Mutating a minibinder against Anaerolineaceae YbeY

A phenylalanine on a short helix marks the binding site on endoribonuclease YbeY from Anaerolineaceae, next to a strand with an exposed edge and a pair of histidines. No experimental measurements enter this work, so all structures and binding effects are computational predictions.

Target sequence: MIYFFVDEAYEALVRKEPLIRAAEETLRVENHSDSDVTISIQNDEALKSLNAQFMGTEAPTDVLSFTMDFFDPETERQYLGDILISYERAEEQAQTAGHSTENELILLIVHGILHLVGYDHGTEEEKSKMWKTQSEILKQLGCEIKRLPE

Starting binder, 92 residues: MSEIEKSFKFRVEGIYKRFRKNYGKRLGLQGKYEIKSSEDTITVRFKIWNSESSKEFELTFSKDMSTEEMIDKLLDEMAEKFGTKRMRFYAN

The predicted pose of the binder on its target:
Amino acid sequence: MIYFFVDEAYEALVRKEPLIRAAEETLRVENHSDSDVTISIQNDEALKSLNAQFMGTEAPTDVLSFTMDFFDPETERQYLGDILISYERAEEQAQTAGHSTENELILLIVHGILHLVGYDHGTEEEKSKMWKTQSEILKQLGCEIKRLPE
Amino acid sequence: MSEIEKSFKFRVEGIYKRFRKNYGKRLGLQGKYEIKSSEDTITVRFKIWNSESSKEFELTFSKDMSTEEMIDKLLDEMAEKFGTKRMRFYAN
């Protein structure tokens, strides 16, 4: 189940269906079809505040991922965690890269879910594996991405 | 209050609120934390309880330790003492 929230400021700018589909496909590819995730699209100030609180960095960020990874006995499903995305950072990054904001949001969602399922990019081997999987998923989604992930 | 103490308290508040939201409420648990500092140390205490059980721990850190290391050790202890998986956070 994808629990999807959009700040009212962006509701008219965001189509939920393509973003939910991207999340579901990423979970399916990673053998997590029975897992739950929350995705929230917020403003820069919200992400900056949470970045400071959880990462110790008082700076804007495009995406934050919080692993919770527990089995919920009431739903009988695995809860993987939360992904929060700054619409403003996504819009700026999409403009700089030359692809749509929707494709940028898809990129950040795929990237965030890969973190929740255990991918990282702290070593060259980890980075290579994560980027390869991410690229394959984006290709399956038909998503044109013109920037390298960080 | 020193800058290190302010930073640590801010980080712990966020971690505690997220922990309570996802673990505490589902299990009907109450909880609290306290942070105290001395000239050279910072001590954090967590307690979680319900009508049937109580779990608690205390950690003391040297102020020479980075805030990141303090938070890493805190997350490890919470996972161990409360029987949950370790929380992890990623930016970008």

The binder lays its first helix across target F54, M68 and F70, and pairs its C-terminal strand with the backbone of target V63, S65 and T67. Each step is made on, and compared with, the best design so far, called the reference. Mutated residues belong to the binder, and the partners they contact belong to the target.

Step 1 is F10→K, replacing a helix residue that lies against A52 and Q53 and hydrogen-bonds to Q53 through its backbone. With lysine swapped in, the binder is predicted to be far weaker. No reliable pose emerges; a flexible, charged chain is probably a poor substitute for the ring's broad nonpolar face.

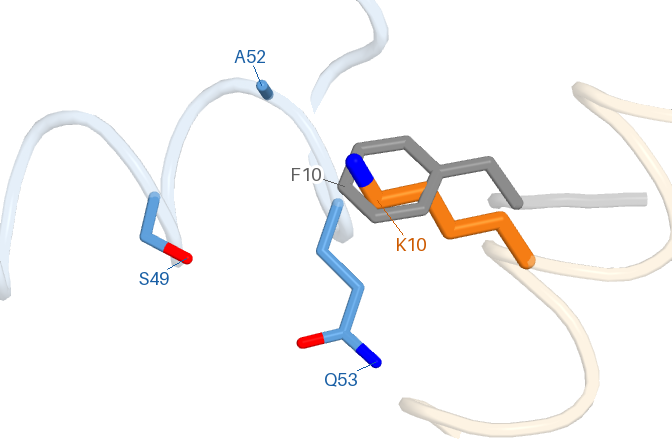
F10→K near target S49, A52 and Q53, with the old side chain gray, the new one orange and target residues blue. Here and below, any dashes link polar atoms that lie close in one sampled model; the text goes by what most predictions agree on, which may be fewer bonds.

Step 2 is I15→L/N92→Y. In the helix, I15 contacts F54, while the terminal N92 makes backbone hydrogen bonds to V63, H111 and H115. Carrying both mutations, the binder is expected to bind far worse than the reference. Its placement becomes uncertain. Tyrosine may crowd the strand's end, but the leucine could also be responsible.

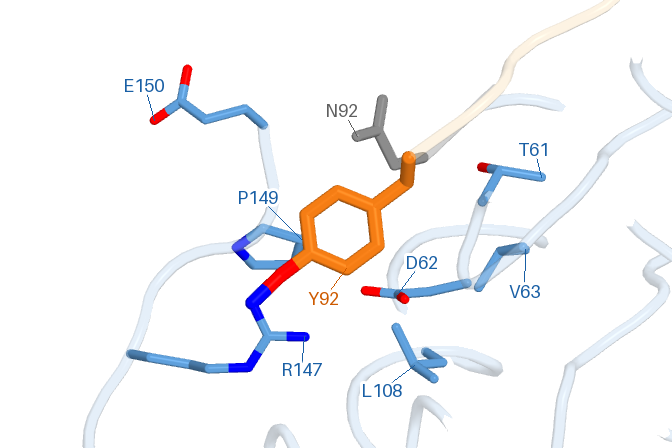
N92→Y with target T61, D62, V63 and E150 nearby.

Step 3 is L27→R/N92→G, changing a helix leucine with no consistent target contact and the same terminal asparagine. The computed result is a large gain in binding, and this design becomes the reference. R27 lies against F70 and P73 and hydrogen-bonds to the F71 backbone. G92 keeps the V63 and H111 bonds and trades H115 for T61, while binder Y23 loses its hold on the M68 backbone and F70. Longer reach at 27 and less bulk at 92 are both plausible contributors.

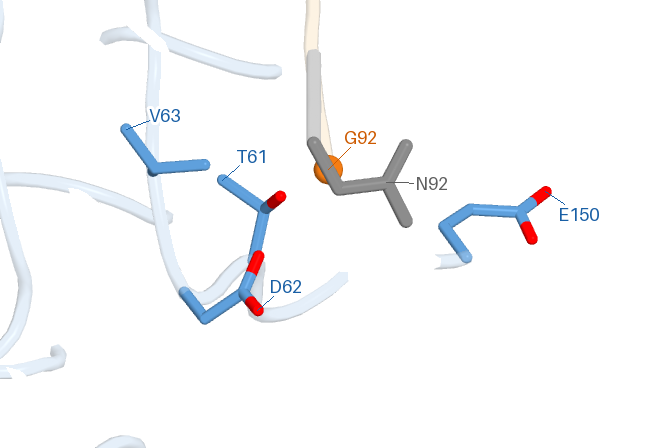
N92→G beside target T61, D62 and V63.

Step 4, F89→Y, adds a hydroxyl to a strand residue resting on F54 and F66. The predictions read this as a large loss for binding. Tyrosine keeps both partners and adds M55, although binder R88 no longer packs against T67. The likely cost is placing a polar group in a hydrophobic patch without a hydrogen-bond partner.

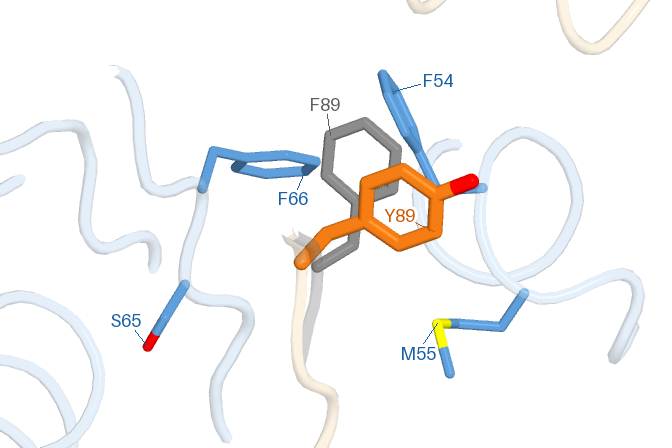
F89→Y among target F54, M55, S65 and F66.

Step 5 is R11→M. This helix arginine contacts Q53 and G56 and hydrogen-bonds to the backbone of Q53 and F54. The binder bearing methionine falls far short of the reference in predicted binding. M11 rests only on F54 and has no side-chain donor, suggesting that the end of this target helix prefers a long polar group.

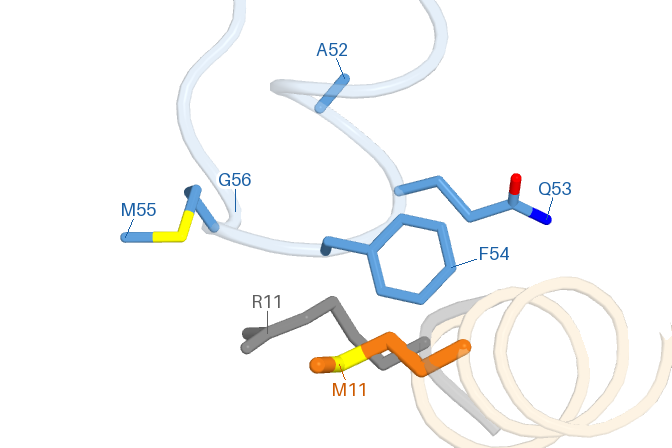
R11→M alongside target Q53, F54, M55 and G56.

Step 6, E13→L, alters a helix residue that only grazes Q53. Swapping in leucine gives a much weaker binder in the calculations. Leucine grazes Q53 too, so the contacts do not explain the loss.

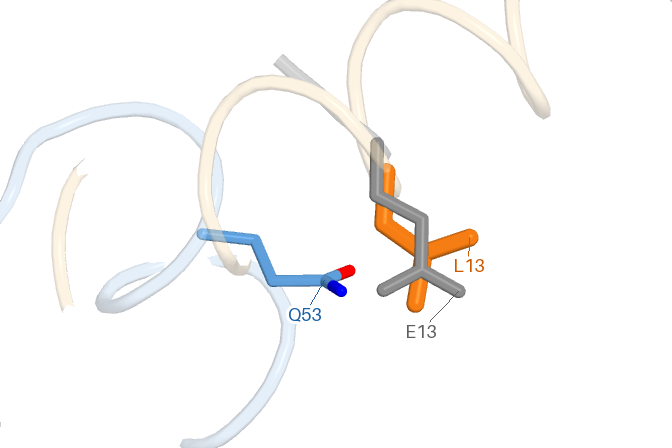
E13→L near target Q53.

Step 7 is K85→R/R88→M. Loop residue K85 forms a salt bridge with D69, and strand residue R88 lies on T67 and pairs with its backbone. With these mutations, modelled binding is far worse than for the reference. Both sets of contacts persist, and M88 adds a backbone hydrogen bond to T67, leaving the cause unclear.

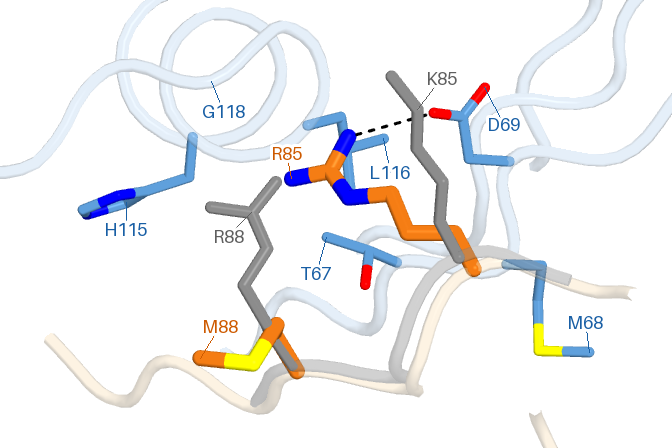
K85→R/R88→M with target T67, M68, D69 and H115.

Step 8, M87→F, changes a loop residue that sits against M68. The binding prediction is a large loss. Phenylalanine still contacts M68; its rigid ring may fit less readily than methionine, though the contacts show no such difference.

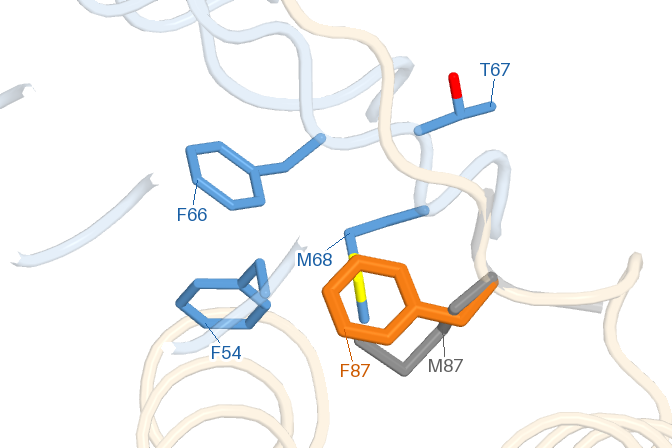
M87→F near target F66, T67 and M68.

Step 9 is Y23→L/K85→P, replacing a helix tyrosine that now only brushes F70 and the lysine paired with D69. By the calculations, binding is essentially unchanged, and the reference is kept. L23 has no consistent partner, P85 touches D69 without a salt bridge, and binder I15, N22 and R27 each give up a contact. The salt bridge appears dispensable, at least in this combination.

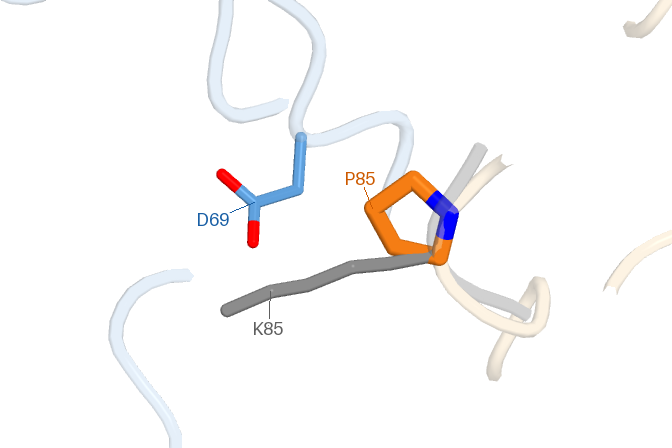
K85→P next to target D69.

Step 10, R88→Y, returns to the strand residue lying on T67. The tyrosine variant underperforms the reference in predicted binding. Backbone pairing survives, but packing against T67 disappears. That may contribute, although methionine kept this packing in step 7 and that double mutant also fared worse.

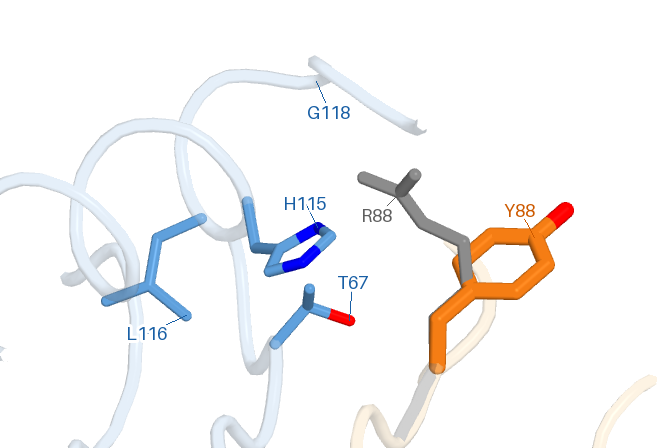
R88→Y near target T67, H115, L116 and G118.

Step 11 is R18→H, at a helix position that contacts F54 and F66 and forms a salt bridge with D82. With histidine swapped in, the binder is predicted to be stronger and becomes the reference. H18 keeps both aromatic partners, packs against M68 and D82, and hydrogen-bonds to the T67 backbone. Binder K21 takes over the D82 salt bridge, and binder F19 reaches M68. A compact, largely neutral side chain probably suits this hydrophobic patch better.

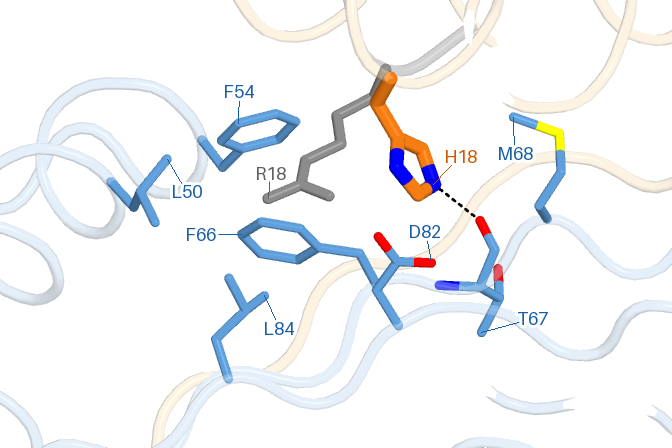
R18→H among target F54, F66, T67, M68 and D82.

Step 12 is R11→K/N22→K, both in the helix. R11 contacts Q53, M55 and G56 and bonds to the Q53 and F54 backbone; N22 touches M68, F70 and Y79. Carrying two lysines, the binder is expected to bind worse than the reference. K22 gains a D82 salt bridge as binder K21 loses its own, and K11 only skims the target. The weakened contact at 11 is a plausible cause, but is not isolated.

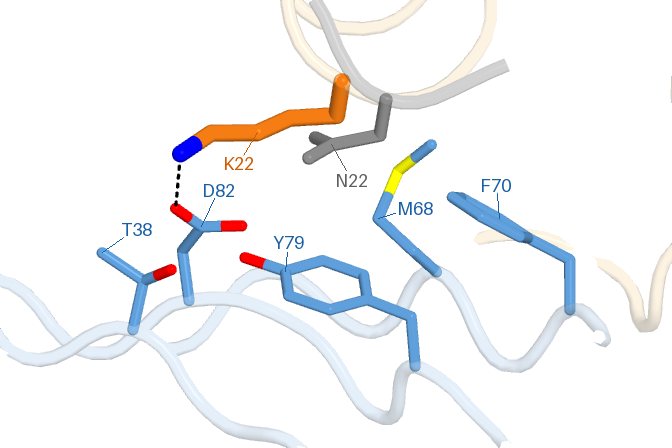
N22→K near target M68, F70, Y79 and D82.

Step 13 is R11→L/I15→Y, replacing the same arginine and an isoleucine now in marginal contact with F54. The computed effect on binding is a large loss. No dependable pose is found. Leucine removes the hydrogen-bond donor and tyrosine adds bulk near F54, either of which could dislodge the helix.

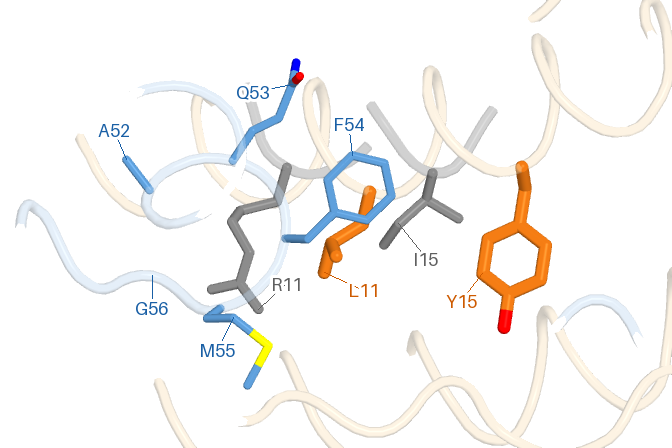
R11→L/I15→Y laid onto the earlier design's pose, near target Q53, F54, M55 and G56.

Step 14 is E68→L/Y90→L. Binder E68, in the second helix, grazes M55 and G56, while Y90 pairs with the S65 backbone and lies against S65 and H115. The predictions point to a large loss for binding. The pose is again unresolved. Removing the ring beside H115 may matter, though the other mutation cannot be excluded.

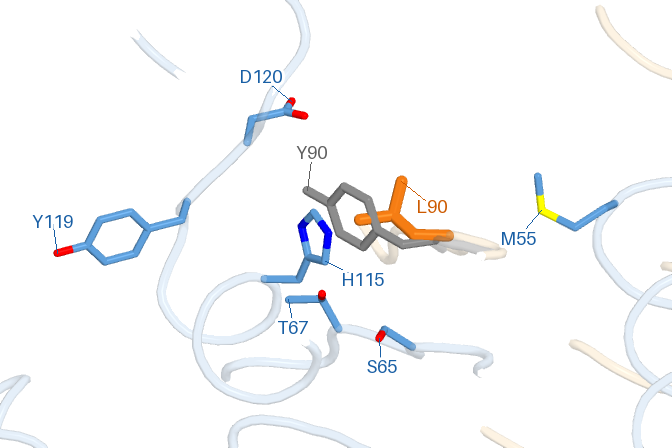
Y90→L near target S65, T67, H115 and D120.

Step 15, N22→R, lengthens the helix residue touching M68, F70 and Y79. The binder bearing arginine outperforms the reference in modelled binding and replaces it. R22 keeps those partners, reaches T38, hydrogen-bonds to Y79 and takes over the D82 salt bridge from binder K21. Binder Y23 and R27 regain F70, while H18 loses its T67 bond. Arginine likely fits because its stem covers nonpolar surface while its tip reaches polar partners.

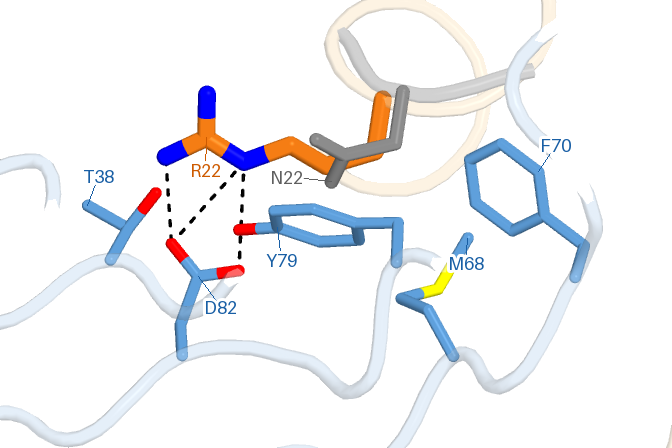
N22→R among target T38, M68, F70, Y79 and D82.

Step 16 is H18→L/E68→D. H18 contacts F54, F66, M68 and D82, and binder E68 is only marginally near M55 and G56. Swapping in this pair yields a stronger predicted binder, which becomes the reference. L18 keeps the three hydrophobic partners and leaves D82, while D68 just brushes M55. Binder F19 gains F70, R22 bonds to T38 and R26 reaches E74, although R11 loses its Q53 backbone bond. A better nonpolar match at 18 is plausible, but the two mutations are not separated.

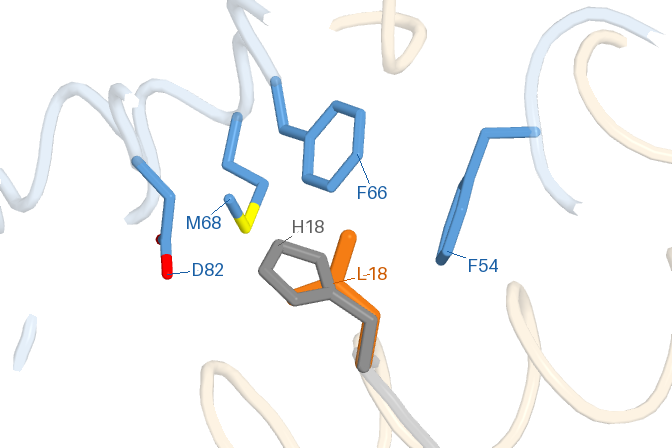
H18→L beside target F54, F66, M68 and D82.

Step 17 is R11→K/R26→K. In the helix, R11 lies against Q53 and G56, and R26 forms salt bridges with D72 and E74. With both lysines, the binder is computed to bind worse than the reference. K11 makes only glancing contact, K26 holds D72 alone, and binder R22 loses its T38 bond. Arginine's longer reach and broader tip may matter at either position.

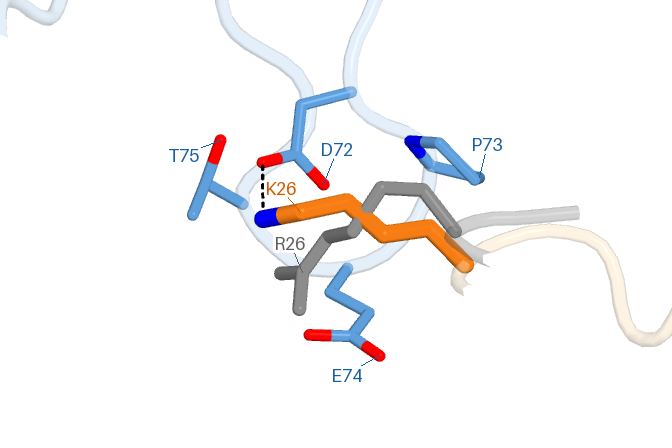
R26→K near target D72, P73, E74 and T75.

The best design overall comes from step 16 and carries R18→L/N22→R/L27→R/E68→D/N92→G relative to the start. Its predicted binding is far better, and its interface is modelled with confidence.

Final binder: MSEIEKSFKFRVEGIYKLFRKRYGKRRGLQGKYEIKSSEDTITVRFKIWNSESSKEFELTFSKDMSTDEMIDKLLDEMAEKFGTKRMRFYAG

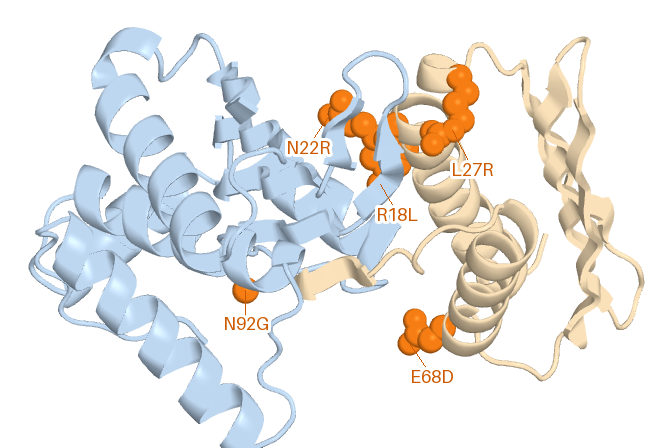
The whole final complex, with the target pale blue, the binder pale orange and side chains that differ from the start as orange spheres.

The predictions favor a binder that covers target F54, F66 and M68 with nonpolar side chains, here L18, M87 and F89, supported by F10 against target A52 and Q53. They favor arginine around this patch: at binder position 11 beside Q53 and G56, at 22 for Y79 and D82, and, on evidence from paired mutations, at 26 for D72 and E74 and at 27 for the F71 backbone. The preferred strand pairs with target V63, S65 and T67, keeps R88 and Y90, and ends in glycine. The calculations argue against lysine at 10, a hydroxyl at 89, rings at 87 or 88, and leucine at 13 despite its slight contact. Every design that replaces R11 is also predicted to bind worse, whereas the salt bridge to target D69 appears optional.